The target was a PDZ domain-containing protein from Bacillales, represented by a sequence that may cover only one of its domains: NAVIAAYQKAGKQVKYSFNGIFASSVVSDMPAKGKIEVGDKIISADGKTYESAEKLIDYISSKKAGEKVTFHIERDTKEKTVVIVLKSFPDDPKRAGIGVALYTDRNVKV

The starting design was a 70-residue minibinder: SERERLILRFFRENARLLAEYVPSFYFAKKSEFRRSRAYREIRDRLRRALGGISEEEAREIIDNIMFNLL

A model of the two together, with the target as the first chain:
């Protein structure tokens, strides 16, 4: 934050770089359990990359329970492919997902 | 990066806690979560893990974790 404040005080434009989307938590009763682990980097879903967790969530939320999604992930520097069938969330049955909390990692770019 | 490494380590070391709280609070109002003991526990652990980051920065990370459920 200090770097950002100094740049803004000097009138310089602040930019961010995207470093990745990571699994911060895996929900026990949802279909990602046993296929995605905490710390996995989510590279792509159905062959497309995403700039943020929010955009990836938008894509998956447009789909229905029972649909398959193919994820490419990185775990321990190795790429893996997992196929996960979407399931409705118990607390919001109109929304389907896999049960992974996401963290978007970004750096300030100057 | 060092920050990324520390955050990923935080997720692994607190995996059970996060797995319990994320689904419990994802569907709750954010204002209720932020006043909860769960929020304070996560915040305090995160601030220790990241070397005393500000409360505002901790809040941003926690929101990133808690309310981006795929």

The structures described here, like every rise or fall in binding, were computed rather than measured.

The site centred on a hydrophobic pocket lined by target Leu56, Ile57, Ile60, Phe71, Ile98 and Leu102. The binder's C-terminal Leu70 occupied it, and the tail from Asn68 to Leu70 formed backbone hydrogen bonds along target Ile98 to Leu102. The binder's first helix lay across target Phe22, Ser24, Val27, Tyr103 and Asp105, while binder Phe27 met a target loop carrying Phe89, Asp91 and Asp92. Each candidate was made from the best design so far, the incumbent, and compared with it.

The first candidate changed leucine 70 to glycine, and computed binding went down sharply. Glycine kept the backbone hydrogen bonds to target Ile98, Gly99 and Val100, but had no side chain to fill the pocket, and the binder shifted. Backbone pairing alone was apparently a poor substitute for a buried hydrophobic group. The starting design remained the incumbent.

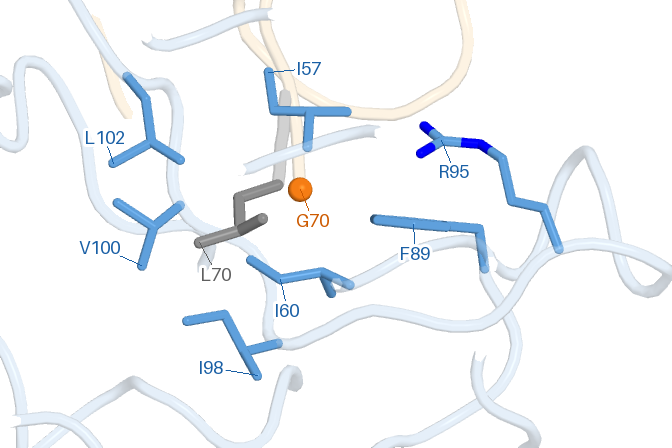
Leucine 70 to glycine, with the old side chain in gray, the new residue in orange and target residues, including Ile57, Ile60, Ile98 and Leu102, in blue. Each close-up shows one of several predicted models, with close polar atoms joined by dashes; the description keeps to bonds found in a majority of the models.

Changing phenylalanine 11 to leucine together with alanine 28 to methionine sent computed binding up. In the first helix, Phe11 had touched target Ser24 and Tyr103, whereas the smaller leucine touched only Ser24. Binder Leu18 and Ile65 gained backbone hydrogen bonds to target Ser25 and Ser24, respectively, suggesting a better seat on this strand despite some lost packing elsewhere. Loop position 28 had no lasting contact with the target before or after. Both replacements were carried forward, although this comparison could not separate their effects.

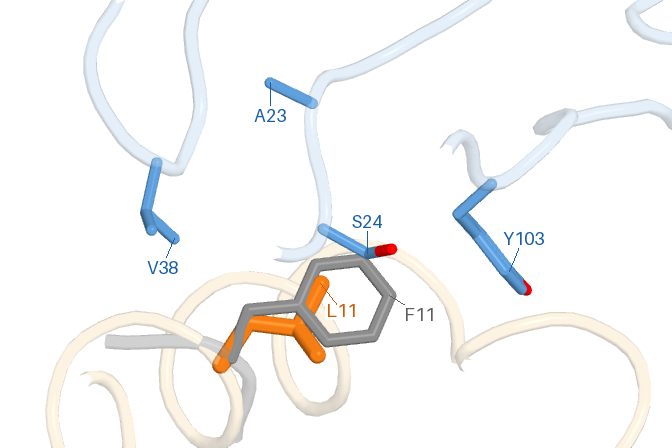
Phenylalanine 11 to leucine, beside target Ala23, Ser24, Val38 and Tyr103.

With arginine 59 to glutamate, computed binding went down, and the incumbent stood. Neither residue at this position in the fourth helix made steady contact with the target. Elsewhere, binder Leu8 left target Phe22 and binder Leu18 lost its hydrogen bond, while other contacts formed. The charge reversal may have acted indirectly, but the contacts did not show how.

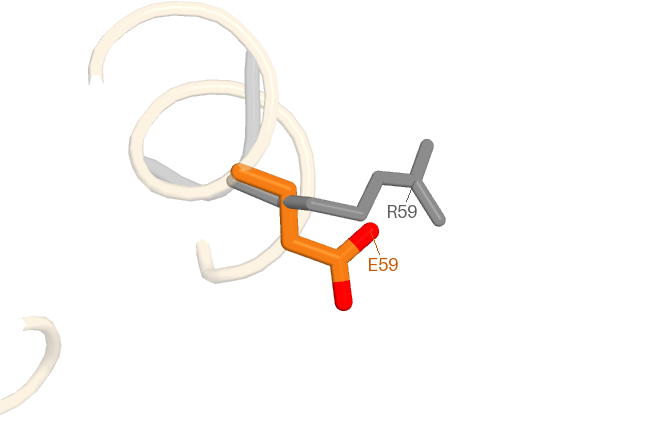
Arginine 59 to glutamate, with no target residue near enough to be drawn.

The next candidate combined tyrosine 21 to asparagine with isoleucine 65 to phenylalanine, and computed binding fell steeply. Position 21, in the first helix, engaged the target in neither form. In the fourth helix, Phe65 lay against target Ser24 and Tyr103 but lacked the backbone hydrogen bond that Ile65 had made to Ser24. The binder also lost hydrogen bonds to target Ser25 and Arg95. Either replacement could have been responsible, and neither was kept.

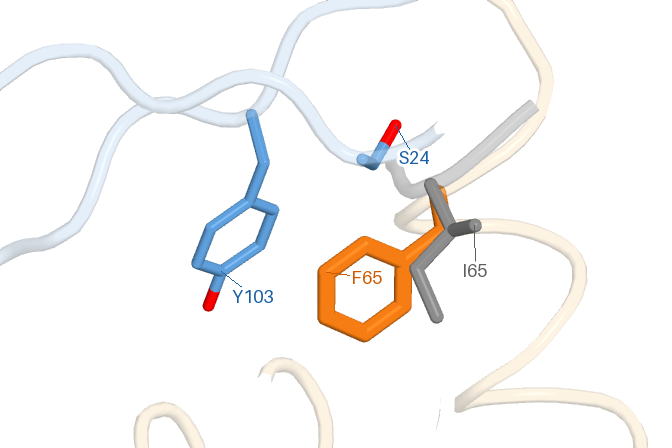
Isoleucine 65 to phenylalanine, near target Ser24 and Tyr103.

Leucine 11 to isoleucine, paired with leucine 70 to proline, took computed binding far down. The binder could not be placed reliably, so there were no new contacts to interpret. Proline lacks an amide hydrogen and constrains the backbone, which would plausibly disturb both the strand pairing and the pocket filling of Leu70. An effect of isoleucine, where Leu11 had met target Ser24, could not be excluded. The pair was discarded.

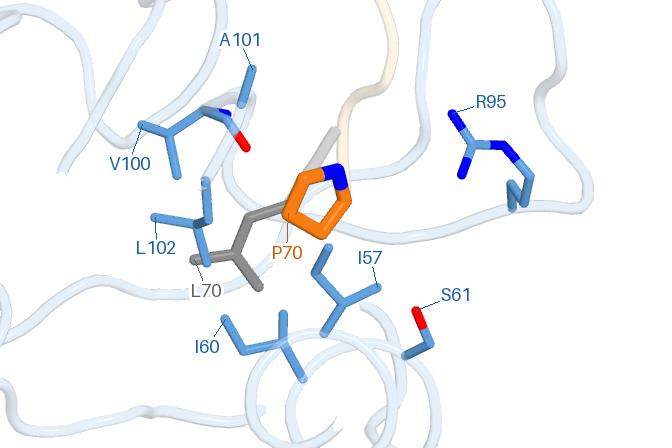
Leucine 70 to proline, with target residues including Ile57, Ile60, Val100 and Leu102.

When isoleucine 65 to phenylalanine was tried alone, computed binding dropped far below that of the incumbent. This time the backbone hydrogen bond to target Ser24 survived, and the ring rested on target Ser24 and Tyr103. Binder Leu18 and Tyr26 nevertheless lost their hydrogen bonds to target Ser25 and Arg95, as they had in the earlier pairing. Phe65 was therefore sufficient for a large loss, perhaps because its bulk altered how the rest of the binder sat.

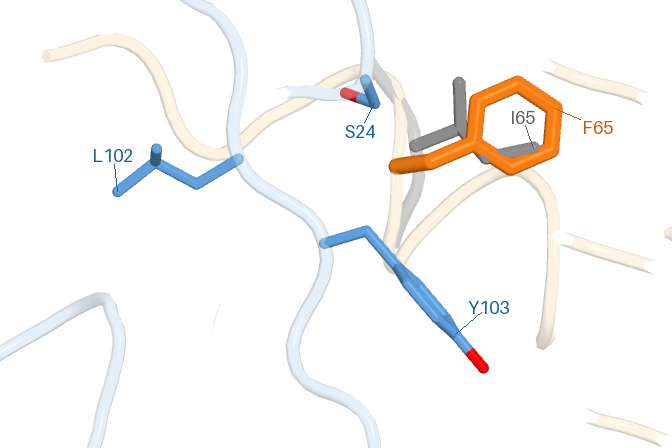
Isoleucine 65 to phenylalanine, beside target Ser24, Leu102 and Tyr103.

Leucine 69 to serine brought computed binding down and was not retained. The penultimate leucine had nestled against target Phe89, Gly99 and Val100, with a backbone hydrogen bond to Arg95. Serine only grazed the target, and binder Phe27 also parted from target Phe89. A small polar side chain seemed unable to cover this largely nonpolar patch beside the pocket.

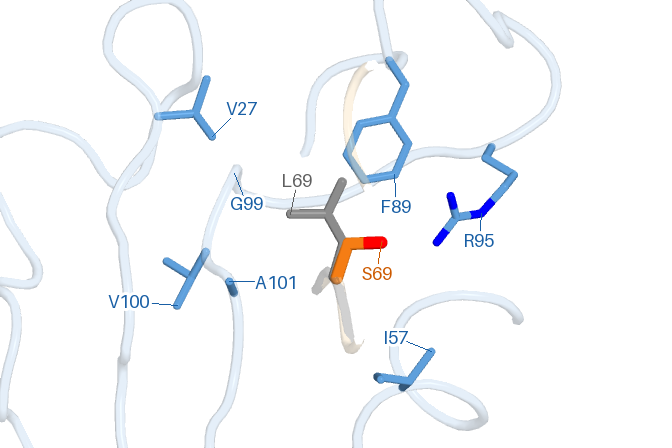
Leucine 69 to serine, among target residues including Phe89, Arg95, Gly99 and Val100.

For isoleucine 7 to tyrosine with leucine 8 to tyrosine, computed binding went down by a wide margin. These neighbours in the first helix had rested on target Tyr103 and Phe22, respectively, and the candidate yielded no trustworthy bound arrangement. Two large rings may have been too much for a surface already occupied by aromatic side chains, though neither was tested alone. The incumbent was unchanged.

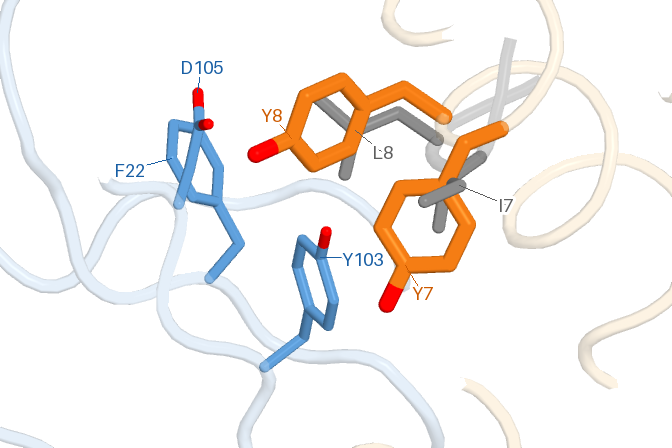
Isoleucine 7 to tyrosine and leucine 8 to tyrosine, laid onto the earlier design's pose near target Phe22, Tyr103 and Asp105.

A candidate carrying phenylalanine 27 to leucine and leucine 69 to glycine showed a large fall in computed binding and was set aside. Leu27 held none of the ring's contacts with target Phe89, Asp91 and Asp92, while Gly69 merely brushed target Ile57, Val100 and Ala101. The adjacent binder Asn68 also lost its packing against target Ala53 and Leu102. Both replacements withdrew nonpolar surface from target Phe89, a likely cost that could not be divided between them.

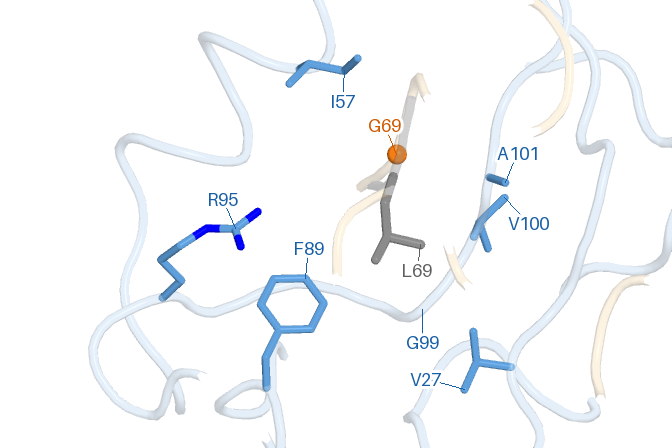
Leucine 69 to glycine, with target residues including Ile57, Phe89, Val100 and Ala101.

Reverting leucine 11 to phenylalanine, with Met28 still present, moved computed binding down. The ring regained target Tyr103, but the backbone hydrogen bonds from binder Leu18 and Ile65 to target Ser25 and Ser24 disappeared. This comparison isolated a benefit of leucine, which stayed in the incumbent. The fit along the serine-bearing strand appeared to matter more than an added aromatic contact.

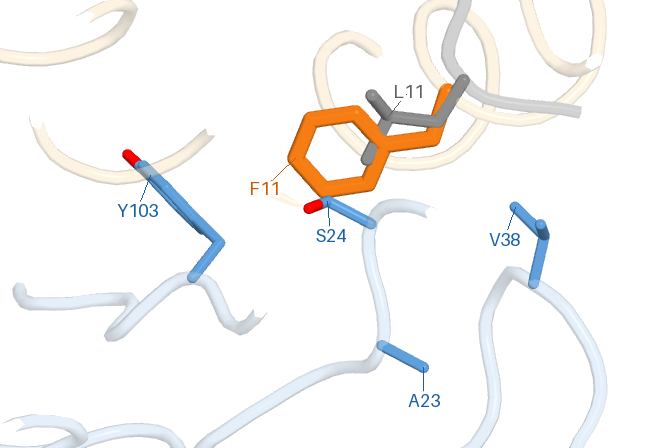
Leucine 11 to phenylalanine, near target Ala23, Ser24, Val38 and Tyr103.

After the replacement of leucine 18 to glutamine, computed binding went down markedly. In the first helix, glutamine made its own hydrogen bond to target Ser25 in place of leucine's backbone bond. Meanwhile binder Ala19 lost its backbone bond to that serine, binder Val22 left target Ala101, and binder Tyr26 lost its bond to target Arg95. The new polar contact may have come at the expense of its neighbours' fit, and leucine was kept.

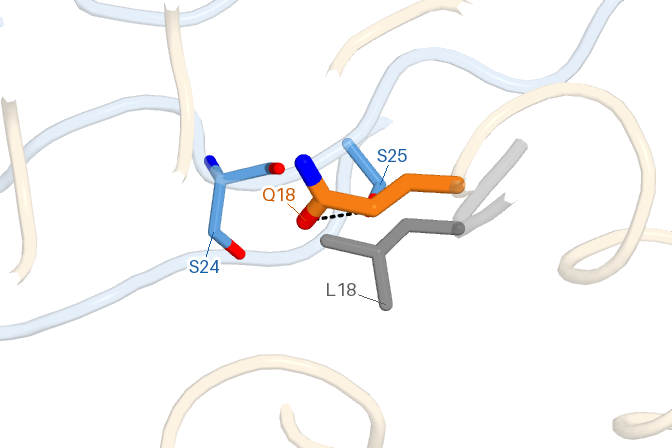
Leucine 18 to glutamine, beside target Ser24 and Ser25.

Glutamate 4 to arginine sent computed binding up. Near the start of the first helix, glutamate had placed a negative charge close to target Asp105. Arginine formed a salt bridge with that aspartate and also lay against target Phe22. Turning repulsion into attraction probably explained the gain, which came even though binder Leu18 lost its hydrogen bond to target Ser25. This candidate became the incumbent.

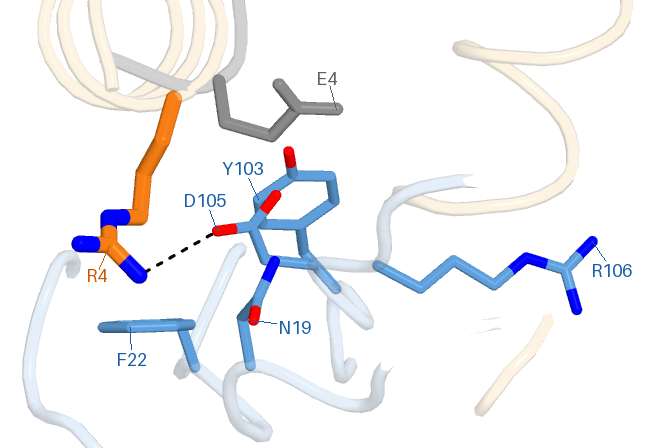
Glutamate 4 to arginine, with target residues including Phe22, Tyr103 and Asp105.

Alanine 15 to serine was tried with alanine 38 to proline, and computed binding rose. Position 15, in the first helix, only skimmed target Val38 in either form, and position 38, in the third, had no persistent target contact. Binder Leu18 recovered its backbone hydrogen bond to target Ser25. A subtle change in the binder's shape was possible, but the direct contacts did not explain the gain or assign it to either replacement. Both entered the incumbent.

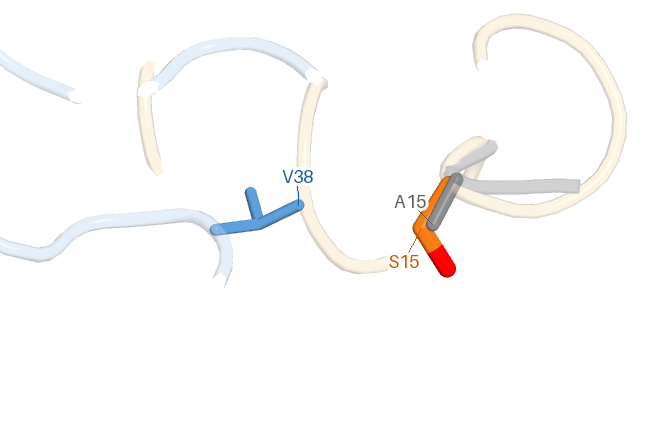
Alanine 15 to serine, beside target Val38.

Combining serine 1 to glutamate with phenylalanine 27 to isoleucine drove computed binding far down. The binder's first residue stayed peripheral, exchanging a glancing contact with target Asp105 for one with Asn107. Ile27 reached only target Asp91, where phenylalanine had also covered Phe89 and Asp92. Loss of the broad aromatic face was a plausible cause, although it was not isolated. Neither replacement was adopted.

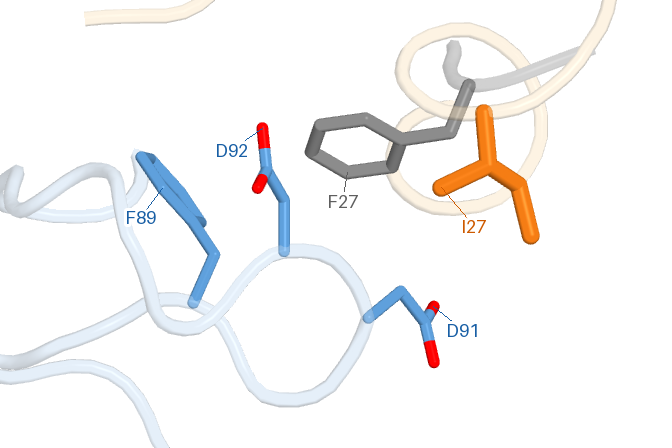
Phenylalanine 27 to isoleucine, near target Phe89, Asp91 and Asp92.

With leucine 69 to asparagine, computed binding went down, leaving the incumbent in place. Although close to leucine in size, asparagine made only faint contacts instead of packing against target Phe89, Gly99 and Val100. As with serine, binder Phe27 lost touch with target Phe89. The two polar variants together suggested that this position needed hydrophobic character as well as volume.

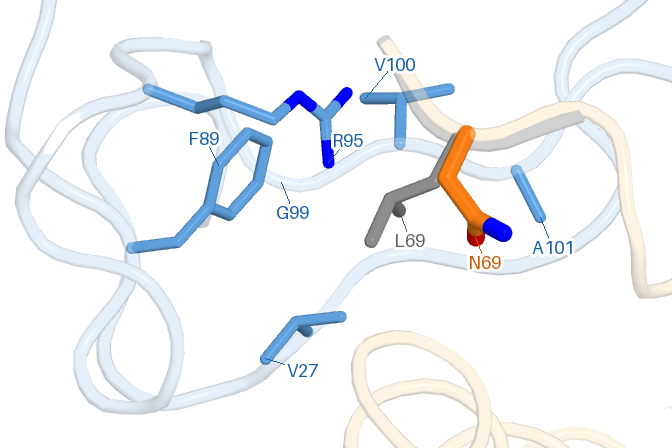
Leucine 69 to asparagine, among target residues including Phe89, Arg95, Gly99 and Val100.

Arginine 4 to histidine, together with alanine 19 to glycine, lowered computed binding. Histidine still touched target Phe22 and Asp105, but offered hydrogen bonds to Tyr103 and Asp105 in place of the salt bridge. Gly19 lost alanine's backbone hydrogen bond to target Ser25. Histidine is mostly uncharged at neutral pH and glycine tends to loosen helices, so either could have contributed. The incumbent retained Arg4 and Ala19.

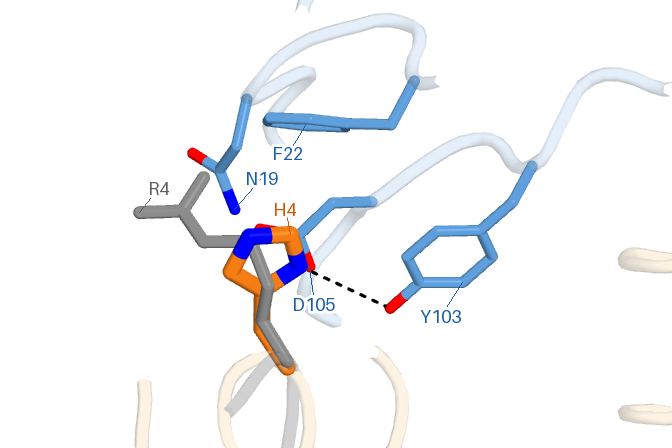
Arginine 4 to histidine, with target Asn19, Phe22, Tyr103 and Asp105.

Changing leucine 11 to methionine took computed binding down, and the replacement was dropped. The longer side chain reached target Val38 and Tyr103 as well as Ser24, yet binder Leu18 lost its bond to target Ser25 and binder Leu69 lost its packing on target Val100. As with phenylalanine, greater reach at this position seemed to compromise the fit elsewhere.

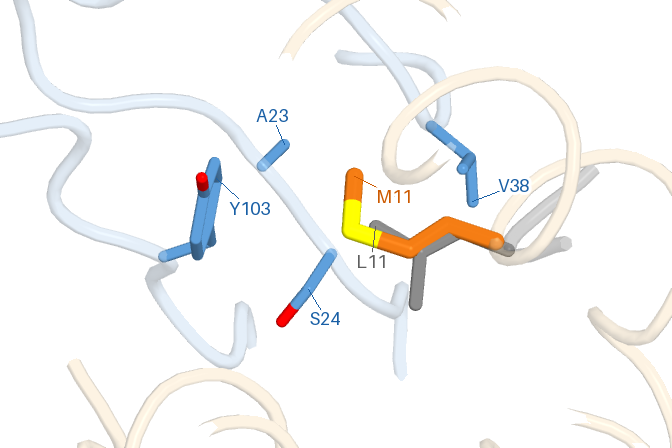
Leucine 11 to methionine, beside target Ala23, Ser24, Val38 and Tyr103.

The best design overall carried glutamate 4 to arginine, phenylalanine 11 to leucine, alanine 15 to serine, alanine 28 to methionine and alanine 38 to proline. Its computed binding was far above that of the starting design, and its interface was predicted with confidence. Its sequence was: SERRRLILRFLRENSRLLAEYVPSFYFMKKSEFRRSRPYREIRDRLRRALGGISEEEAREIIDNIMFNLL

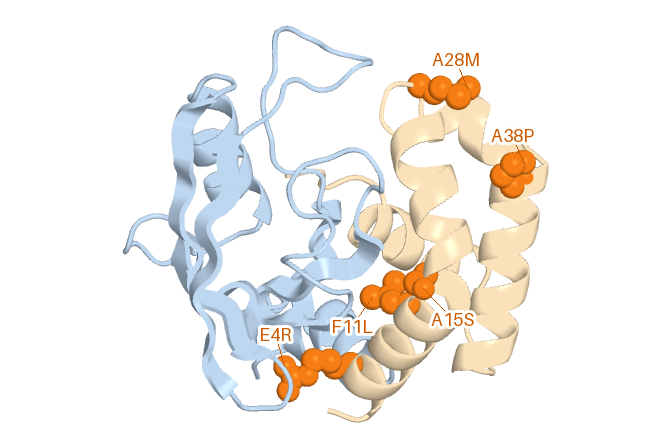
The whole final complex, with the target in pale blue, the binder in pale orange and the side chains that differ from the start as orange spheres.

Against this target, the predictions favored a binder whose C-terminal tail paired with the backbone from target Ile98 to Leu102 and ended in two hydrophobic side chains: Leu70 to fill the pocket, and Leu69 to cover the patch at target Phe89. An aromatic residue at binder position 27 appeared to complete that patch, although its replacements were only tested alongside others.

Along the binder's first helix, they favored a positive charge at position 4 opposite target Asp105, leucine at 11 against target Ser24, and Leu18 and Ala19 making backbone hydrogen bonds to target Ser25. Aliphatic residues at binder positions 7 and 8 seemed to suit target Tyr103 and Phe22, and in the fourth helix isoleucine was strongly preferred to phenylalanine at 65. Binder Ser15, Met28 and Pro38 accompanied gains without a demonstrated individual role. The predictions disfavored an emptied pocket, polar residues at binder position 69, an acid at 4, glutamine at 18, and longer or bulkier side chains at 11 and 65, where touching more of the target went with lower computed binding.